The target is an endonuclease-reverse transcriptase from Nymphalidae, possibly a single domain of it.

Target sequence: MAANKCYFGLLRYLRSKLLSRSIKLLLYKTLLRPILTYGSECWVLSKKDENSLLVFERKILRRIFGAVMENERWRTRYNHELYQMYDEPNVIKTIKIGRLRWAGHVLRMDEARVPKRLLEGRPEGRRSRGRPKLRWLDGVEQDIKILGVTSWRRKASNRSDWRALLDQAKAHPRL

Starting antibody Fv, numbered sequentially along each chain: VH: EVKLVESGGGLVKPGGSLKLSCTASGITFNNYAMSWVRQIPEKRLEWVASIYGGDLTSYPDSVKGRFTISRDNVRNILYLQMSSLRSEDTALYYCARSVLLDYWGQGTLVTVSS VL: DIVMTQAAFSNPVTLGTSASISCRSTKSVLKIAGMKMLYWYLQKPGQSPQLLIYQMSNRASGVPDRFSSSGSGTDFTLRISRVEAEDVGVYYCAQLEILSVTFGGGTKLEIK

Structure prediction before any mutation:
């Protein structure tokens, strides 16, 4: 079906035996992942959004690495096996590191700048019943909480301290 | 702030060669595919080359075999080596960040004329 | 190969009114992960192209909400509500195929 081929146009290259795993990974990292994550430093991510992106990334990685022969049977690779071979942050961690990098930049801007007001502003509208609306800053603050970092706003004013925080985030197992 | 600055354009005779450069700042250069796009004044935009991760490159038939895109990820420089130039290669050449083409340089003019 | 077709000129519009710019492709646009790979660019006089709309319907950073894009199959439309003088320029649609890029011929927006 022509629509199926167009829908997964990159899939033809991922299935190709003429391309090495290393090249397929570079295609994912330089072509597909940037498409998936474009503008993501400003996103408000729900858990549903995170799961959808993770499922898609894992589907691609399984296509690149293939199945494994174990005890004379073919099985699909477990998630931990995929990421061990991939040796990069998953797509959600990539997004969150980008959001943290952007947050540091915004906090170093003058107060008159629009992005800083957006970072510190509240959603407009009436308070809804039940769970409050997510805002961009809530996501950033939750990520900082997971990292165990205190005084993060003060650290943002020092580029060296913020870079160290970003390095910590890259290495963090649960982010 | 992302900034792309092209250079190396000029006048060259048919059959000649020219190497264009594009210096990138404000981005993590290694993470992005990069492209060259050209434009004859008041005419269509035409994609002419892209470079992805590793050595993977792509070209339209109009320049394949004559143009070579390359990159220096240490210095954040994108190159376009042009050879066997023809009069129809006369255009303003833009460097752009792929694959979204969301940032463009100002362009560098290549004129192929006797 | 996909071909993207645009009329060279829009009908001149009055400031404050709506304008529509059409783009037609010879094939269905590529989808990646449910995202249609259709893009709109604006080239203002004397400037480089700038990204306006990405992946069919998303506005690039700094693009006013009076710009919108829609389409289905092989027919796509960029709509500008409340046209302002700064909107003058040439609008290009583009489709990103795997390992290639195809631009439409561009449509010049003119103000009456």
């Amino acid at each position: 079906m022509a629509a199926n081929k167009c829908y997964f146009g990159l899939l033809r290259y991922l299935r190709s035996k003429l391309l090495s795993r290393s090249i397929k990974l570079l295609l994912y990292k330089t072509l597909l992942r940037p498409i998936l994550t474009y503008g993501s430093e400003c996103w408000v991510l729900s858990k549903k959004d995170e799961n959808s992106l993770l499922v898609f990334e894992r589907k691609i990685l399984r296509r690149i690495f293939g199945a494994v022969m174990e005890n004379e049977r073919w099985r699909t690779r477990y998630n931990h096996e995929l990421y061990q071979m991939y040796d990069e942050p998953n797509v959600i961690k990539t997004i969150k590191i980008g959001r943290l990098r952007w947050a540091g930049h915004v906090l170093r801007m003058d107060e008159a700048r629009v992005p800083k007001r957006l970072l510190e502003g509240r959603p407009e509208g009436r308070r809804s019943r039940g769970r409050p609306k997510l805002r961009w800053l809530d996501g950033v603050e939750q990520d900082i909480k997971i990292l165990g970092v205190t005084s993060w706003r003060r650290k943002a004013s020092n580029r060296s301290d913020w870079r160290a925080l970003l390095d910590q985030a890259k290495a963090h197992p649960r982010l | 702030e992302v900034k792309l600055v092209e250079s190396g354009g000029g006048l060259v005779k048919p059959g000649g060669s020219l190497k264009l450069s594009c210096t990138a700042s404000g981005i993590t250069f290694n993470n992005y595919a990069m492209s060259w796009v050209r434009q004859i004044p008041e005419k269509r935009l035409e994609w002419v080359a892209s470079i992805y991760g590793g050595d993977l490159t792509s070209y339209p038939d109009s320049v394949k075999g004559r143009f070579t895109i390359s990159r220096d990820n240490v210095r954040n420089i994108l190159y376009l080596q042009m050879s066997s130039l023809r009069s129809e290669d006369t255009a303003l050449y833009y460097c752009a960040r792929s694959v979204l083409l969301d940032y463009w340089g100002q362009g560098t003019l290549v004129t192929v004329s006797s | 190969d996909i071909v993207m077709t645009q009329a060279a000129f829009s009908n001149p519009v009055t400031l404050g009114t709506s304008a529509s710019i059409s783009c037609r492709s010879t094939k269905s646009v590529l989808k990646i992960a449910g995202m249609k790979m259709l893009y709109w660019y604006l080239q203002k006089p004397g400037q480089s192209p700038q990204l306006l709309i990405y992946q069919m319907s998303n506005r690039a950073s700094g693009v006013p909400d009076r710009f919108s894009s829609s389409g289905s199959g092989t027919d796509f439309t960029l709509r500008i509500s409340r046209v302002e003088a700064e909107d003058v320029g040439v609008y290009y649609c583009a489709q990103l195929e795997i390992l290639s890029v195809t631009f439409g011929g561009g449509t010049k927006l003119e103000i009456k």

All structures and effects described here come from a prediction model, and real binding may differ.

Light-chain A33V, in CDR-L1, is more likely to bind than the starting design, by the model. The alanine version has no reliable placement on the target, whereas valine settles against target S52 and F56. Its larger, branched side chain probably gives the loop a nonpolar foothold on this helix. This mutant becomes the parent.

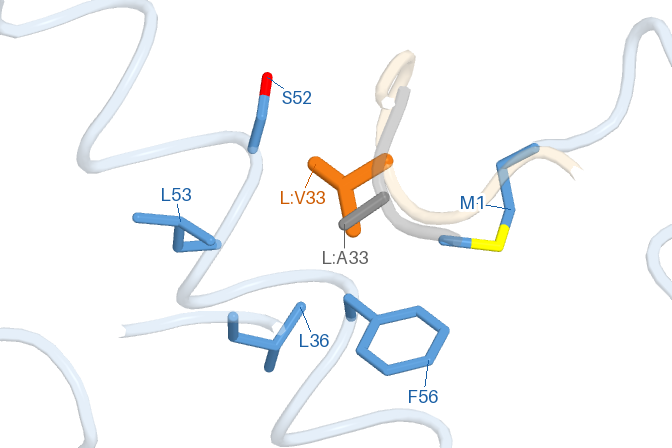
Light-chain A33V near target L36, S52, L53 and F56, with the old binder laid onto the new pose, the old side chain gray, the new one orange and target residues blue. Each close-up shows one of several predicted models, with close polar atoms joined by dashes; the text counts only contacts that most of the models share.

Heavy-chain L56I with light-chain E97Q makes predicted binding far more likely. In CDR-H2, leucine meets only target L27, while isoleucine also reaches L19 and I23, suggesting that its branching suits this hydrophobic patch. Position 97, in CDR-L3, makes no lasting target contact before or after, though it loses a negative charge. Neither substitution can be credited alone, and both carry forward.

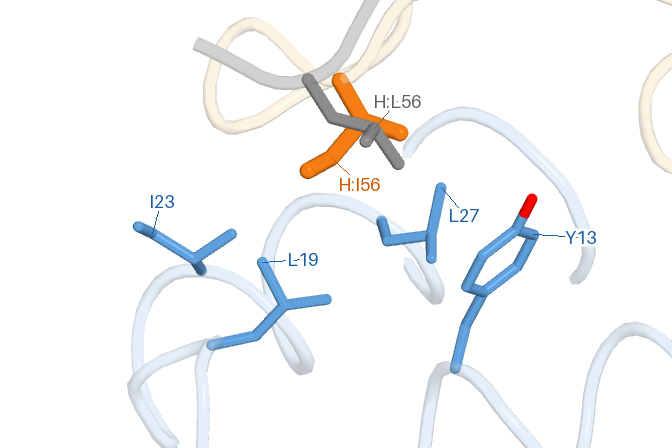
Heavy-chain L56I with target Y13, L19, I23 and L27.

The model rates light-chain Y54R, a framework substitution, less likely to bind. Tyrosine rests against target Y38. Arginine keeps that contact and adds a hydrogen bond to the Y38 backbone, but heavy-chain D102 loses its own hydrogen bond to Y38. The new bond apparently does not make up for the lost one and the missing aromatic ring. The parent stays.

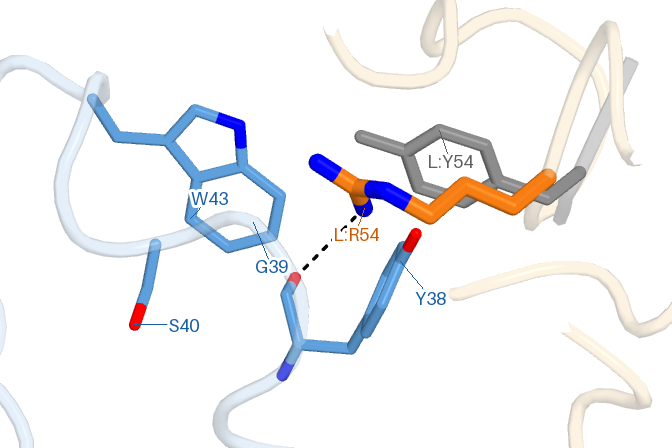
Light-chain Y54R with target Y38, G39, S40 and W43.

With light-chain V33P, binding is far less likely by the model. The parent's valine nestles against target S52, L53 and F56, but with proline the complex has no dependable pose. Proline restricts the backbone and, like alanine, may fail to fill the space that valine occupies. Valine is kept.

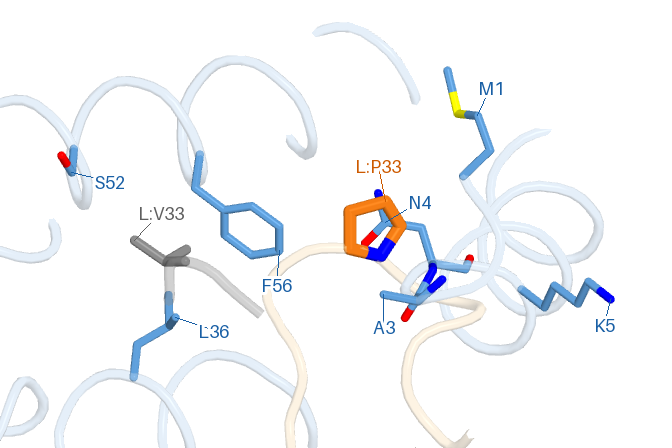
Light-chain V33P laid onto the parent's pose, near target residues including L36, S52 and F56.

Heavy-chain S98N, in CDR-H3, is predicted to be more likely to bind. Serine has no consistent contact with the target, and the longer asparagine just grazes target P34 and Y38. Such light contact does not fully explain the gain; the amide may also help shape the loop. This mutant is the new parent.

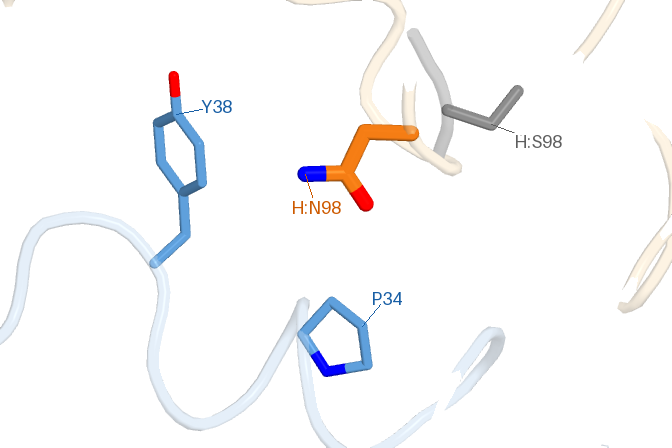
Heavy-chain S98N with target P34 and Y38.

Light-chain M37D leaves the antibody far less likely to bind, by the model. This CDR-L1 methionine lies against target I35, and with aspartate the model cannot place the binder with confidence. A short, charged side chain probably loses the hydrophobic contact and is costly to bury beside isoleucine. Methionine stays.

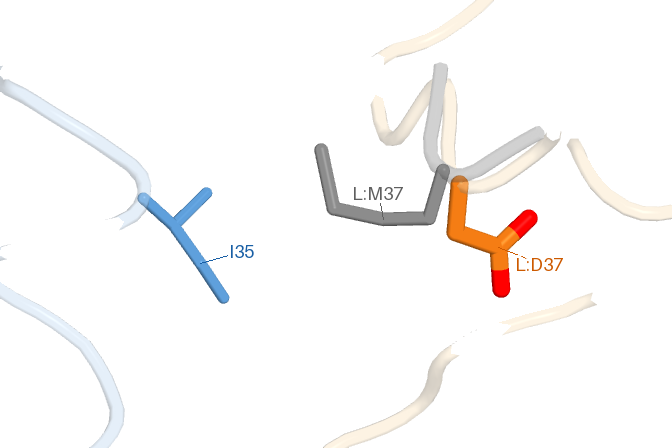
Light-chain M37D laid onto the parent's pose, with target I35.

Heavy-chain L100I together with light-chain M35K is about as likely to bind as the parent, by the model. In CDR-H3, isoleucine meets target Y38 just as leucine does. In CDR-L1, lysine keeps methionine's contact with target L36 and extends to W43, plausibly because its long carbon chain can stand in for methionine's. Neither is adopted.

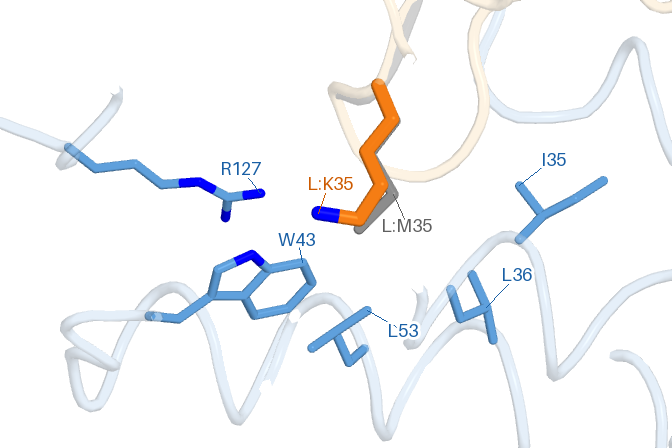
Light-chain M35K with target I35, L36, W43, L53 and R127.

For light-chain L38F, the predicted likelihood of binding is essentially unchanged. Neither leucine nor phenylalanine at this CDR-L1 position holds a contact with the target, so the ring seems to have nothing to engage. Leucine remains.

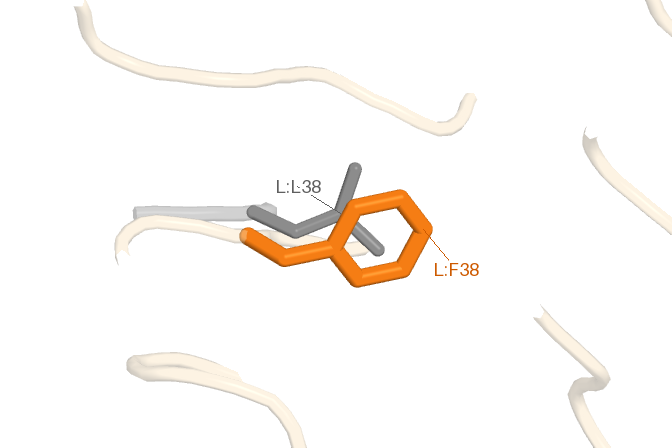
Light-chain L38F, with no target residue close enough to draw.

Pairing heavy-chain N30S with light-chain M35K makes binding neither more nor less likely in the model. Position 30, in CDR-H1, only brushes target T30 with either small polar residue. Lysine lies along target I35, L36 and W43, where methionine meets only L36. The wider contact again comes with no net gain, and the parent stands.

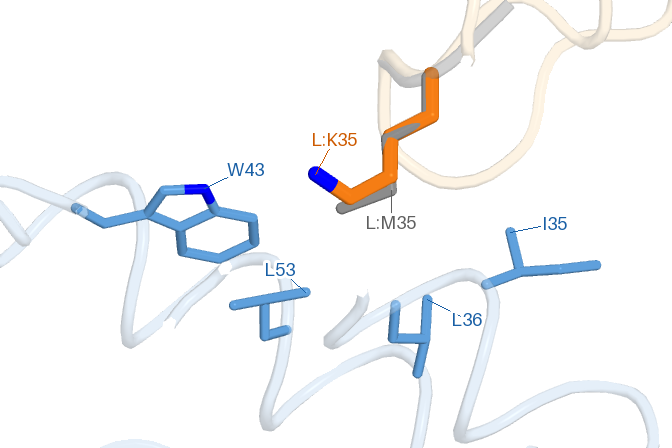
Light-chain M35K with target I35, L36, W43 and L53.

Light-chain S57Y is about as likely to bind as the parent, the model predicts. This CDR-L2 position stays clear of the target even with the much larger tyrosine, which probably explains the indifference. Serine is retained.

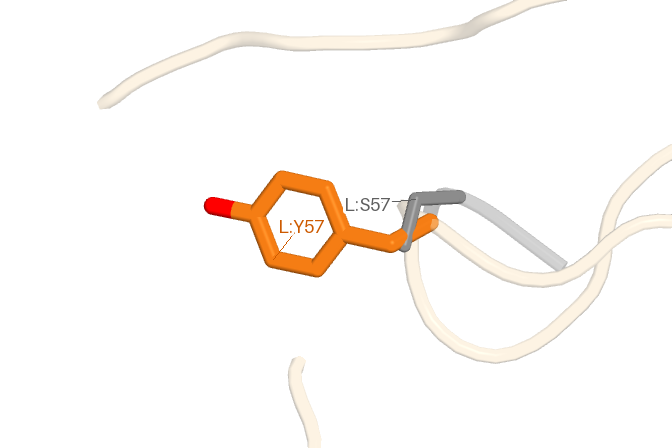
Light-chain S57Y, with no target residue within drawing range.

By the model, heavy-chain L100D is far less likely to bind. Leucine sits against target Y38, whereas the aspartate mutant has no trustworthy pose. A carboxylate would have to shed water to lie against the ring, and would sit close in the loop to heavy-chain D102, so charge is a plausible cause. The substitution is dropped.

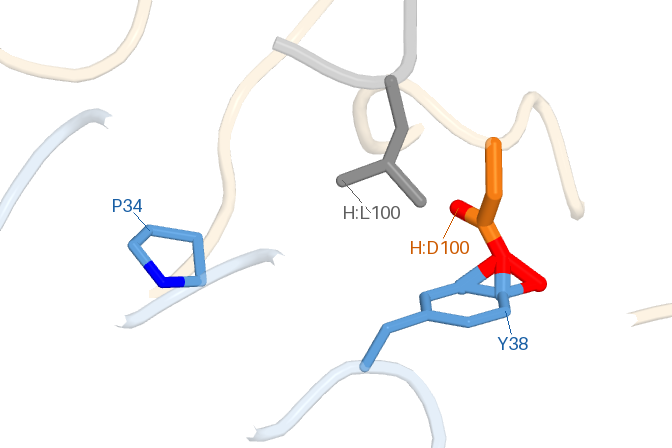
Heavy-chain L100D with target P34 and Y38.

The modelled chance of binding holds roughly level with light-chain I98M, in CDR-L3. Methionine keeps isoleucine's contacts with target C6 and L10 and reaches L32, but neighbouring light-chain L99 loses touch with target L31. This looks like an even trade of hydrophobic contacts, and isoleucine stays.

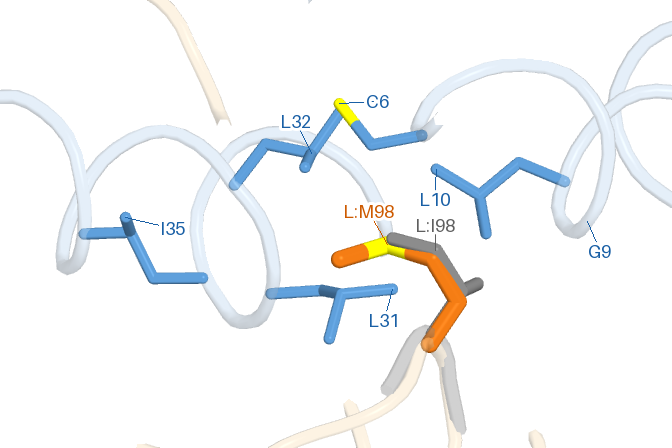
Light-chain I98M with target C6, G9, L10, L31, L32 and I35.

Heavy-chain A33E combined with light-chain K31E is far less likely to bind, according to the model. In CDR-H1, alanine skims target T30, and glutamate skims both T30 and L31. In CDR-L1, lysine has no stable target contact, while glutamate comes just within reach of target A2 and C6. Light-chain R59 gains a salt bridge to target E124, but heavy-chain I56 loses target Y13 and L19, and light-chain I32 loses target I35. Acids beside this nonpolar face may shift the binder, though their separate effects are unknown. Both are discarded.

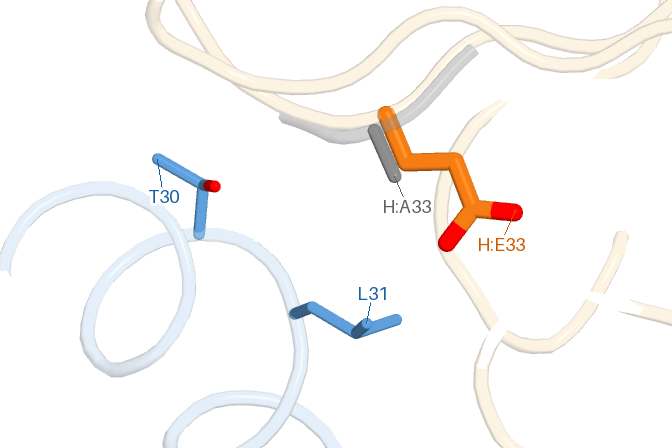
Heavy-chain A33E with target T30 and L31.

When heavy-chain V99P accompanies light-chain K31E, the model finds binding less likely. Proline preserves valine's CDR-H3 contacts with target L31 and I35, and glutamate, unlike lysine, presses against target C6. Heavy-chain L100 gains target I35, but light-chain I32 loses it and light-chain L99 loses target L31. The I32 contact disappears in both K31E mutants, which casts suspicion on the glutamate without clearing the proline. The parent is unchanged.

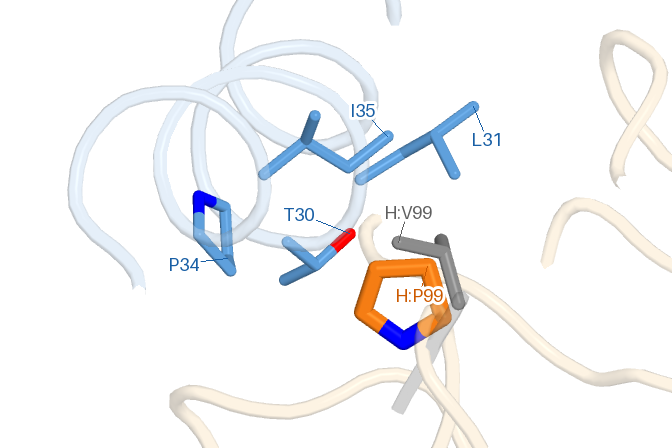
Heavy-chain V99P with target T30, L31, P34 and I35.

Heavy-chain L100N with light-chain L99F leaves predicted binding about as likely as before. Asparagine keeps leucine's contact with target Y38. In CDR-L3, phenylalanine retains leucine's contacts with target Y13 and L31 and adds G9, L10 and L27. Asparagine resembles aspartate but is neutral, supporting charge as the trouble at heavy-chain 100, although a gain from phenylalanine could mask a loss. Neither carries forward.

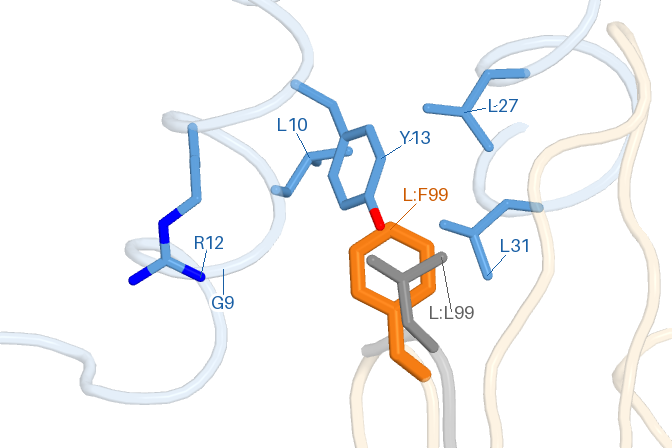
Light-chain L99F with target G9, L10, R12, Y13, L27 and L31.

The best design carries heavy-chain L56I and S98N and light-chain A33V and E97Q. By the model, it has a confident interface and is far more likely to bind than the starting design.

Its sequence is: VH: EVKLVESGGGLVKPGGSLKLSCTASGITFNNYAMSWVRQIPEKRLEWVASIYGGDITSYPDSVKGRFTISRDNVRNILYLQMSSLRSEDTALYYCARNVLLDYWGQGTLVTVSS VL: DIVMTQAAFSNPVTLGTSASISCRSTKSVLKIVGMKMLYWYLQKPGQSPQLLIYQMSNRASGVPDRFSSSGSGTDFTLRISRVEAEDVGVYYCAQLQILSVTFGGGTKLEIK

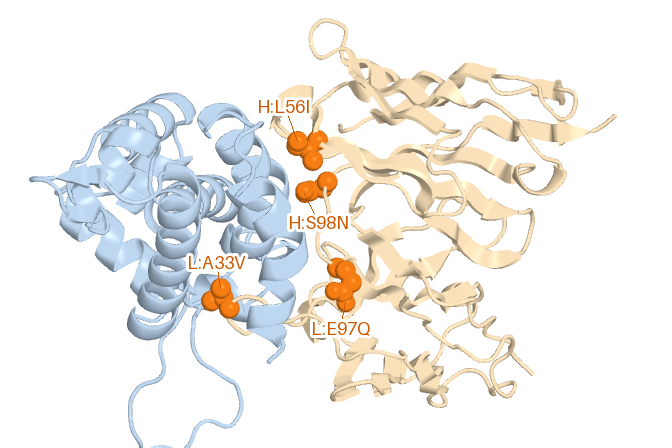
The final complex, with the target pale blue, the binder pale orange and side chains that differ from the start as orange spheres.

The predictions favor nonpolar side chains across this target's largely helical, hydrophobic face. Heavy-chain Y52 and I56 cover the patch around target L27, and heavy-chain V99 meets target L31 and I35. Light-chain I98 and L99 cover target C6, L10, Y13 and L31. Light-chain I32 and M37 rest on target I35, while light-chain 33 does best with branched valine against target S52, L53 and F56.

At target Y38, the model prefers aromatic light-chain Y54, a neutral residue at heavy-chain 100, the hydrogen bond from heavy-chain D102 and asparagine at heavy-chain 98. Hydrogen bonds also join the heavy-chain G53 backbone to target T30, and light-chain Q55 to the target I35 backbone.

The predictions argue against aspartate at light-chain 37 or heavy-chain 100, proline at light-chain 33, arginine at light-chain 54, and both tested pairs containing light-chain K31E. Extra bulk away from the target brings no predicted benefit, and neither do new contacts that displace existing ones.